# Designing a minibinder for an olive glutathione-specific gamma-glutamylcyclotransferase

The target is glutathione-specific gamma-glutamylcyclotransferase from Olea europaea subsp. europaea, possibly just one domain of it.

Target sequence: MAMWVFGYGSLIWKAGFHFDDRLVGFIKDYRRVFYQGSTDHRGTPEYPGRTVTLEPAEGEVCWGVAYKIIRKEDQEAALEHLEVREKQYDMKAYLDFFTEPTATTPAISNVLVYIASADKKLNKNYLGPASFEEIAELFTQKAPQDQTGIIFLNLKLHLFK

Starting binder: LKLDPNKGKISLEEAIDFLAEAFEEDVETFIIMAEVKLGGISEELKKRIKENPEKYKKKPLEDYIIKHSMNPEDVENGVISHLELISLTIAFMQ

Here is the predicted structure of the unmutated complex.
């Protein structure tokens, strides 16, 4: 049986594993939020960056990409990759995936979704709410007063996972 | 263009060009990201982007800024702050 994995952050365009098909669509009753901390490639332990996670939100949707993986060997390789890549995302959910905004029947059932829990006891890297302005200022926290290429380079480097 | 959160505002045209430059992926990947960030885009627009990306990529990027800006008065006046553009760029890439 094929495995489907849902991406809503960098996984949308950087899968890092073999997949046999992909679909653009959405999951229901979740919203994308930037409440998860990242201390290795988007920040430091003293000044953690922020990355995306999901929060329950009745009536809302979160658009993303579902990846189909058919062969068991490829599924095992993808899971191994995702367990390393998403190790700070401590929850797995299996959700319905839709491609038509008005559909009541999912296009795919049981897509695998990695979620960072909103409970600091379970997820020590959970930072909670902040404005996009607060998030953007973290990219320049340790920058000197140089207004040139440092901010642009930090944006490009910070956005790679 | 170089962004500094302590600087003022730039035109939406410059902001759109910055987003287009910051996103260095091929046209098919751009269409996927635009569809994800906008909650779908029309099949007609996807077709136009595939046929002439330089001309038609700007529309979904403009729509993205309009949809997600926290400062609609700025957008109505055709401007956006450096700080907000940094925030929207981060959100577009994630």
């Amino acid at each position: 049986m094929a495995m489907w994995v849902f991406g809503y952050g960098s996984l949308i365009w950087k899968a890092g594993f073999h997949f046999d098909d992909r679909l653009v669509g959405f999951i229901k009753d979740y919203r994308r939020v930037f409440y998860q901390g990242s201390t290795d490639h988007r920040g430091t332990p003293e000044y953690p960056g922020r990355t995306v996670t999901l929060e329950p939100a009745e009536g809302e949707v979160c658009w993303g990409v579902a990846y189909k993986i058919i062969r068991k060997e490829d599924q095992e390789a993808a899971l191994e990759h995702l367990e390393v890549r998403e190790k700070q995302y401590d929850m797995k959910a299996y959700l319905d995936f839709f491609t038509e905004p008005t559909a009541t029947t999912p296009a795919i059932s049981n897509v695998l979704v990695y979620i960072a829990s909103a409970d600091k006891k379970l997820n020590k890297n959970y930072l909670g709410p902040a404005s996009f302005e607060e998030i953007a200022e973290l990219f320049t926290q340790k920058a000197p007063q140089d207004q040139t290429g440092i901010i642009f380079l930090n944006l490009k480097l910070h956005l790679f996972k | 263009l170089k962004l500094d959160p302590n600087k003022g505002k730039i035109s939406l045209e410059e902001a759109i060009d910055f987003l287009a430059e910051a996103f260095e992926e091929d046209v098919e990947t751009f269409i996927i990201m635009a569809e994800v960030k906008l909650g779908g885009i029309s099949e007609e627009l996807k077709k136009r982007i595939k046929e002439n990306p330089e001309k038609y990529k700007k529309k979904p990027l403009e729509d993205y800024i309009i949809k997600h800006s926290m400062n609609p008065e700025d957008v109505e006046n055709g401007v956006i702050s450096h700080l907000e553009l940094i925030s929207l760029t981060i959100a577009f890439m994630q």

The structures are computed rather than measured, as is every verdict on whether a change helps binding, hurts it or leaves it alone.

## The binder's N-terminal loop and the end of helix 2

Step 1 makes K2→N and P5→L in the starting binder, which serves as the reference, meaning the best design so far. K2 grazes the target's Q147, and P5 rests on its T140. The pair is computed to be unfavorable. The variant has no reliable placement on the target, perhaps because the loop needs proline's stiffness.

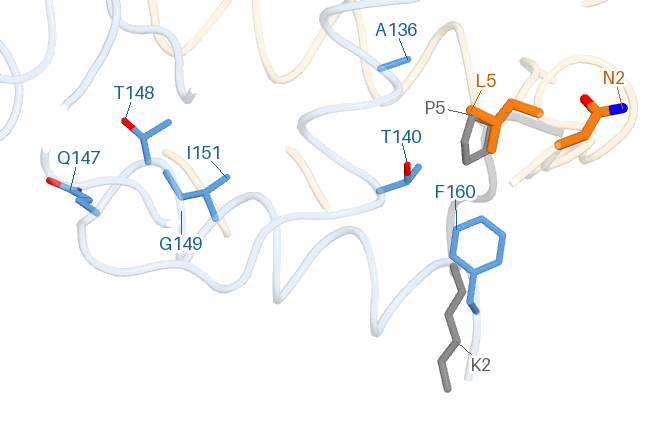
P5→L and K2→N near the target's T140, Q147 and I151, with old side chains gray, new ones orange and target residues blue. These views use one predicted model apiece and draw its polar contacts as dashes; only those that persist from model to model count as bonds in the text.

Step 2 combines K37→Q, G39→Y and G40→F. K37 sits in helix 2 near a like charge, the target's R32, and the two loop glycines just reach the target's W63. This version is expected to be a weaker binder, and its position is uncertain. Two aromatic rings may crowd a turn that relies on glycine's flexibility.

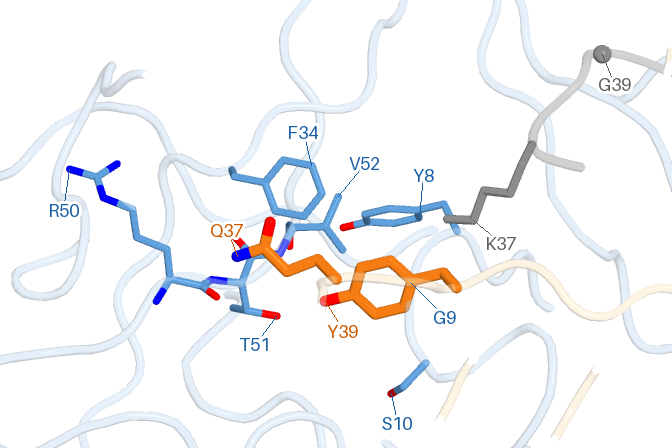
G39→Y and K37→Q, overlaid on the earlier pose, with the target's F34, R50 and T51.

Step 3 pairs K2→S with P5→L, again replacing the residues beside the target's Q147 and T140. The result is less likely to bind, by the model, and has no dependable pose. Leucine 5 is shared with step 1, which casts suspicion on it, although both variants also lose K2.

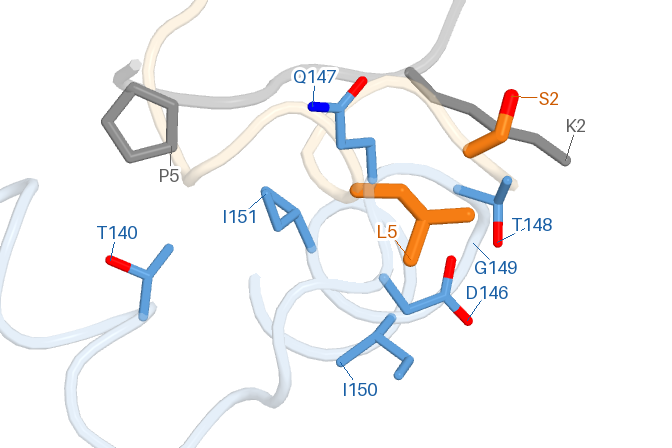
K2→S and P5→L, overlaid on the earlier pose, near the target's T140 and Q147.

Step 4 tries K2→Y, at the edge of the target's Q147, with E35→I, where the helix 2 glutamate lies against the target's V24. A weaker binder is expected. No trustworthy complex emerges, so the contacts cannot say why isoleucine, a seemingly natural partner for valine, brings no net benefit here.

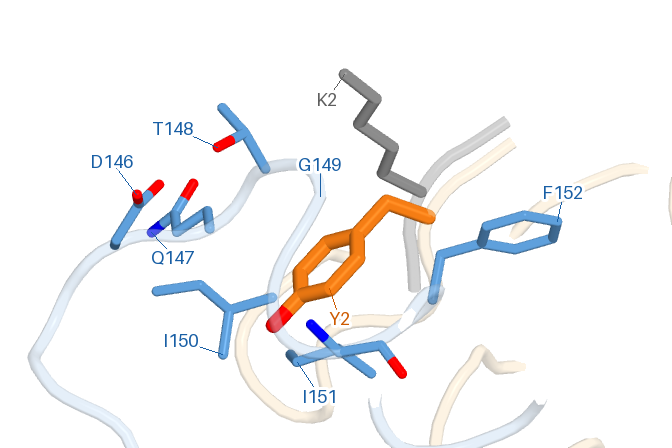
K2→Y, overlaid on the earlier pose, beside the target's D146, Q147 and T148.

## Helices 6 and 2

Step 5 introduces L83→K and S87→K in helix 6. L83 lies against the target's E133 and A136, and S87 against its F132. The change is computed to be neutral, so the reference stays. K83 forms a salt bridge with the target's E137, and K87 forms one with E133 while still touching F132. Meanwhile the binder's Q94 loses the target's R42. Exposed salt bridges may do little more than repay the cost of shedding water.

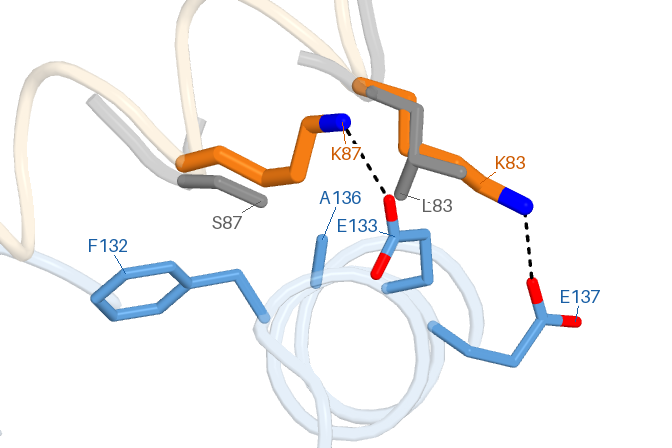
L83→K and S87→K with the target's F132, E133, A136 and E137.

Step 6 makes T29→W, where helix 2 meets the target's W13, and M70→S, at a loop residue with no lasting target contact. The model rates this design less likely to bind and cannot place it convincingly. A tryptophan may be too large for the space threonine fills.

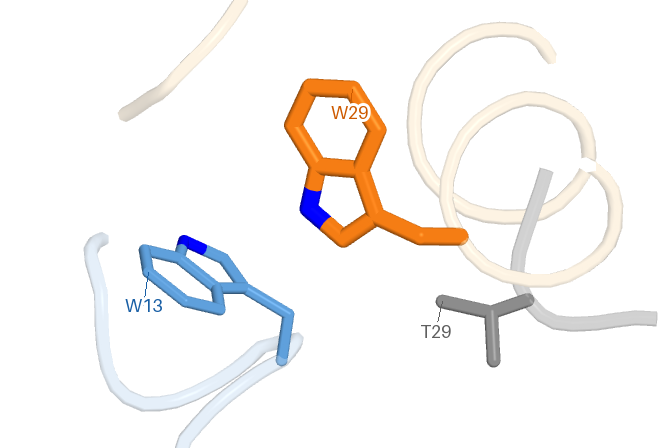
T29→W beside the target's W13.

Step 7 brings L3→A, L83→R and Q94→L. L3 brushes the target's I151, and L83 rests on E133 and A136. The terminal Q94 touches the target's F34, R42 and T51, hydrogen bonding to T51 and the V52 backbone. The variant is expected to bind about as well as the reference and is not kept.

The binder shifts: A3 loses contact, R83 only skims E133, and L94 trades the hydrogen bonds for packing on the target's F34 and F139. The binder's I10 reaches the target's L159 as M93 leaves it, and the binder's E14 and F18 pick up the target's H158. Gains and losses seem to cancel.

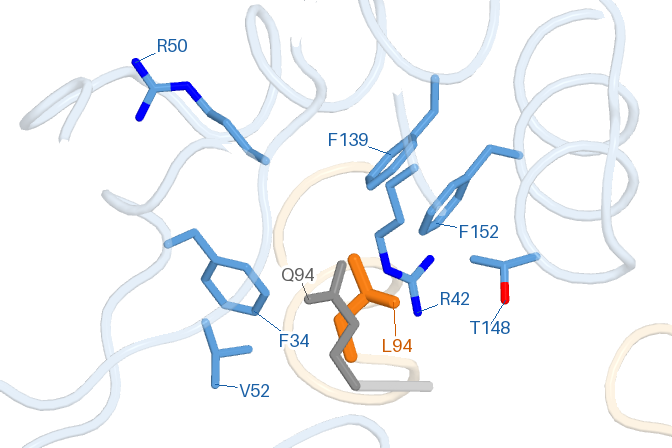
Q94→L among the target's F34, R42, V52 and F139.

Step 8 takes K7→F, K37→L and S87→A together. K7 has no regular target partner, K37 is near the target's R32, and S87 touches its F132. The set is computed to be unfavorable, with no credible pose. As in step 2, removing the like charge at 37 does not secure a gain, but the cause of the loss is unclear.

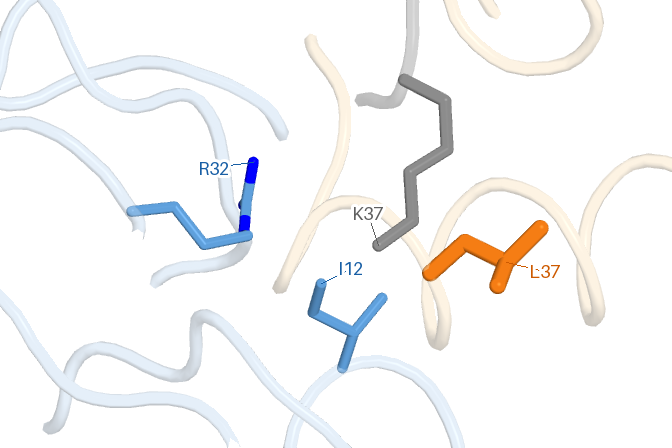
K37→L, overlaid on the earlier pose, with the target's I12 and R32.

Step 9 tests L83→M, next to the target's E133 and A136, with M93→L. M93 contacts the target's L159, and its backbone hydrogen bonds to the target's W13. By the model, binding is about as likely as before, and the reference is unchanged. M83 spreads over the target's A136, E137 and T140, while L93 hardly reaches W13. Broader packing at one end of the helix may offset looser contact at the other.

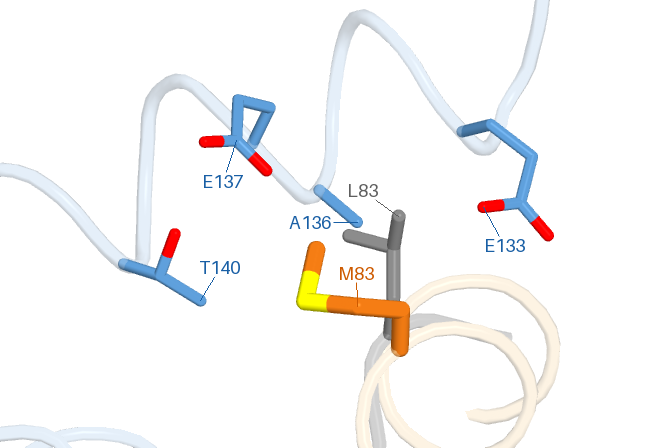
L83→M with the target's E133, A136, E137 and T140.

## The loop after helix 2 and the faces of both helices

Step 10 joins G39→E, at the glycine grazing the target's W63, with L83→K, at the leucine on its E133 and A136. This design is expected to be a much stronger binder and becomes the reference.

E39 now lies against W63, and K83 forms a salt bridge with the target's E137. The binder's I90 moves from the target's F139 to F132, and M93 gains the target's F160. Q94 reaches the target's L159 but gives up R42 and the T51 hydrogen bond. Glutamate's methylenes can cover an aromatic ring while its charge stays in water. Since the same salt bridge brought no net gain in step 5, E39 or the combination may be what matters, but neither substitution is tested alone.

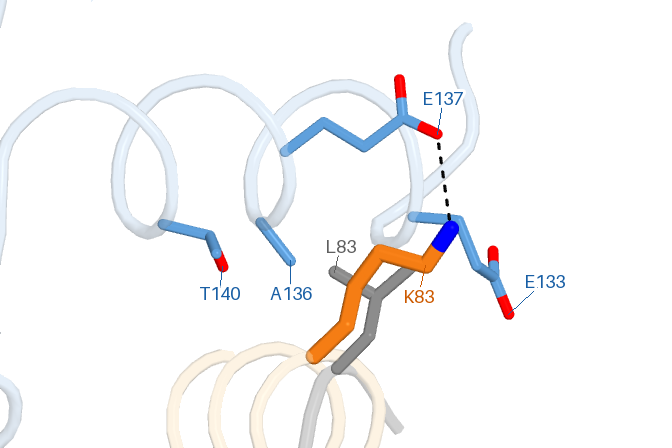
L83→K with the target's E133, A136, E137 and T140.

Step 11 makes M33→F and E39→R. M33 sits on the target's I12 and W13, and E39 on its W63. The pair is computed to be highly unfavorable, leaving no reliable pose. A rigid ring may not fit where methionine bends, or the charge reversal at 39 may be responsible.

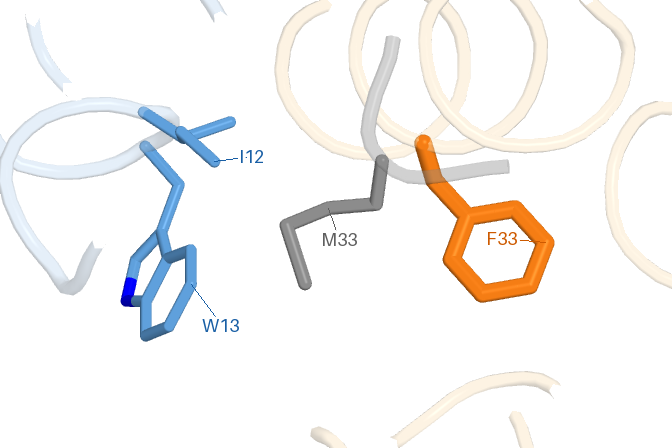
M33→F against the target's I12 and W13.

Step 12 applies E28→M, at a helix 2 residue just touching the target's R22, and L85→I, at a helix 6 residue without a consistent target contact. The variant is far less likely to bind, by the model, and its placement is uncertain. The old contacts explain little. Losing an acid near R22 could matter, as could putting a β-branched residue in a helix.

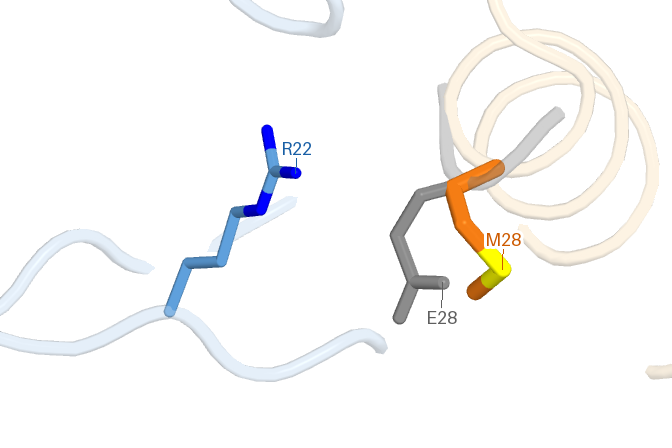
E28→M, overlaid on the earlier pose, near the target's R22.

## Helices 1 and 6 and the neighboring loops

Step 13 combines E24→P, K83→M and S87→L. The loop residue E24 forms a salt bridge with the target's K156, K83 forms one with its E137, and S87 touches its F132. A much weaker binder is expected, and no convincing complex forms. Removing both charge pairs is a plausible cause, and proline may also distort the loop.

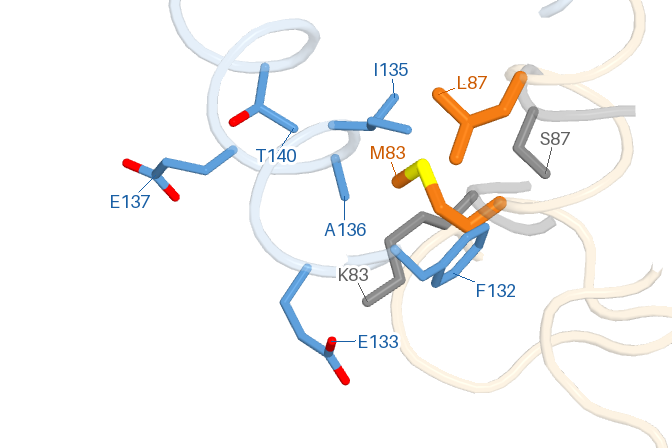
S87→L and K83→M near the target's F132, E133 and E137.

Step 14 makes A22→L, S87→G and M93→F. A22, in helix 1, has no stable target contact, S87 rests on the target's F132, and M93 on its L159 and F160. The substitutions are computed to be favorable, and all three pass into the new reference.

L22 reaches the target's K156 and F160. F93 keeps L159 and F160 and makes a backbone hydrogen bond to the target's W13, while G87 only brushes F132. The binder's F18, E25 and V36 gain the target's L155, W13 and V24, respectively, though M33 loses I12 and I90 loses L159. Larger nonpolar side chains probably cover the target's C-terminal helix better, but the credit cannot be divided.

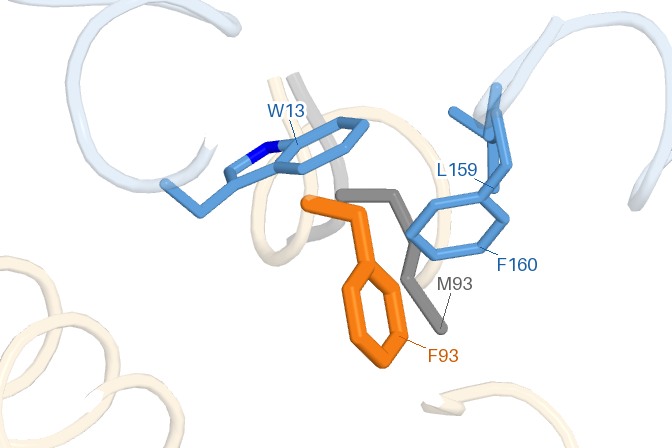
M93→F with the target's W13, L159 and F160.

Step 15 tries K37→H, E39→G and G87→K, replacing the lysine near the target's R32, the glutamate on its W63 and the glycine skimming its F132. By the model, this design is much less likely to bind. It has no dependable pose. Lysine 87 was tolerated in step 5, in a different background, so the loss of E39 is a reasonable suspect.

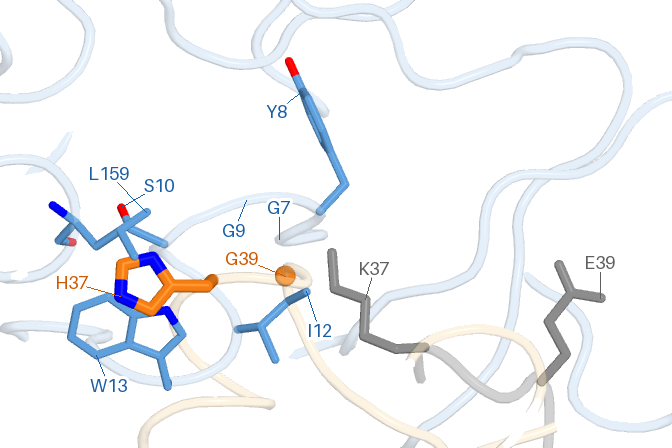
K37→H and E39→G, overlaid on the earlier pose, with the target's S10, I12 and W13.

Step 16 pairs K37→H, at the lysine near the target's R32, with M70→E, at the loop methionine that has no lasting target contact. The result is expected to be a stronger binder and takes over as the reference.

H37 makes no persistent contact, and the like-charge pairing is gone. E70 lies against the target's S131 and F132 and hydrogen bonds to the F132 backbone. Acids suit the start of a helix, where backbone NH groups are exposed, so this may be a capping interaction. The binder's S81 gains a hydrogen bond to the target's E133, while E84 reaches F132 and P5 reaches I151. The binder's L22, V36 and I90 lose F160, V24 and F34, respectively. Either substitution may contribute, and H37 alone seems an unlikely explanation for step 15.

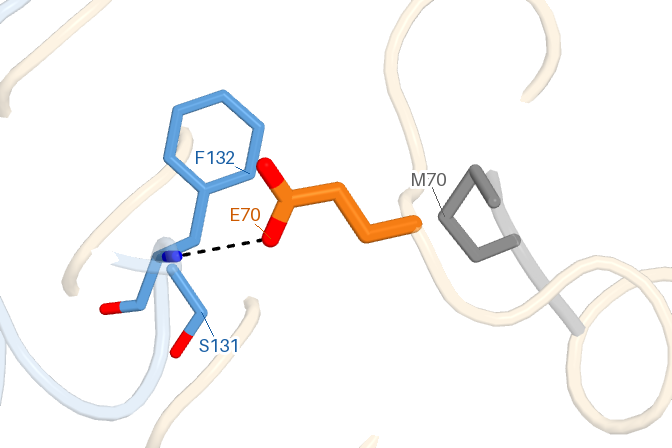
M70→E beside the target's S131 and F132.

Step 17 introduces N6→D, V36→A and L88→H. N6 touches the target's Q145, V36 nestles against its I12, W63 and G64, and L88 covers its F132. The combination is computed to be strongly unfavorable, and the binder cannot be placed with confidence. Shrinking V36 and making 88 polar probably weaken separate hydrophobic contacts, and D6 adds an acid in the vicinity of the target's D146.

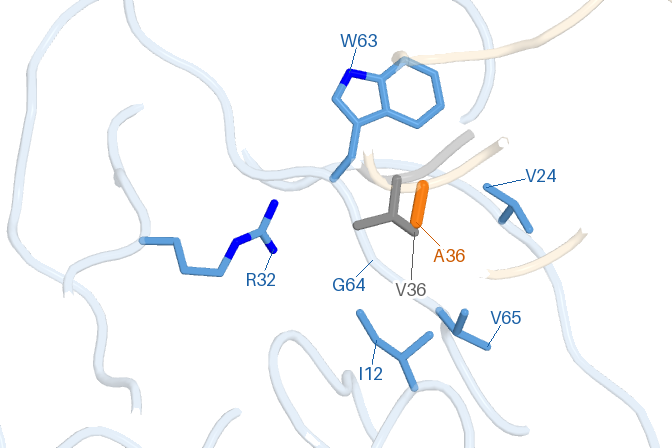
V36→A with the target's I12, V24, W63 and G64.

Step 18 makes E39→G and K83→M. E39 rests on the target's W63, while K83 touches its E133 and forms the salt bridge with E137. A far weaker binder is expected. The pose shifts, G39 scarcely meets W63, and M83 has no steady partner. The binder's P5 also loses the target's I151, and F18 loses F152 and L155. Methionine 83 was tolerated in step 9, before either charged residue was in place. Mirroring step 10, this suggests that E39 and K83 as a pair help hold the binder in position.

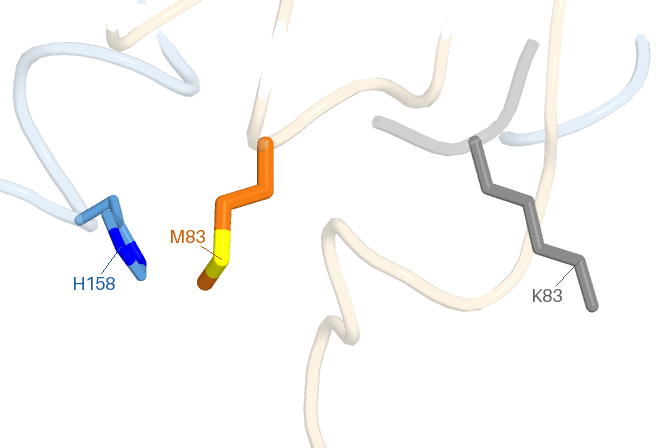
K83→M, with the old binder overlaid on the new pose and the target's H158 drawn.

## The whole interface

The best design is the one from step 16, carrying A22→L, K37→H, G39→E, M70→E, L83→K, S87→G and M93→F. It is expected to be a much stronger binder than the start, and its modelled interface is confident.

Final binder: LKLDPNKGKISLEEAIDFLAELFEEDVETFIIMAEVHLEGISEELKKRIKENPEKYKKKPLEDYIIKHSENPEDVENGVISHKELIGLTIAFFQ

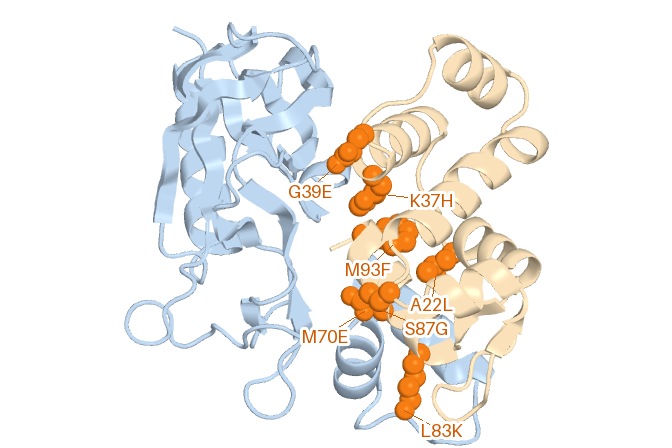
The final complex, with the target pale blue, the binder pale orange and side chains that differ from the start as orange spheres.

The predictions favor broad nonpolar coverage of the target's helices. The binder's F18, L22 and F93 span the target's F152, L155, L159 and F160, while L88, I90 and A91 cover F132, I135, F139 and F34. On helix 2, they favor keeping moderately sized side chains: T29 and M33 on the target's W13, and V36 against its I12 and W63.

Around that packing, the model prefers charged residues with specific partners: the binder's E39 on W63, K83 at E137, E24 at K156 and E70 at the F132 backbone. The preferred design also has histidine at 37, glycine at 87 and the original proline at 5.

The predictions argue against bulky aromatics at 29, 33, 39 and 40, against trimming V36 and, most consistently, against giving up E39. Every substitution was tested in combination, so these preferences are firmer for the groups than for any single residue.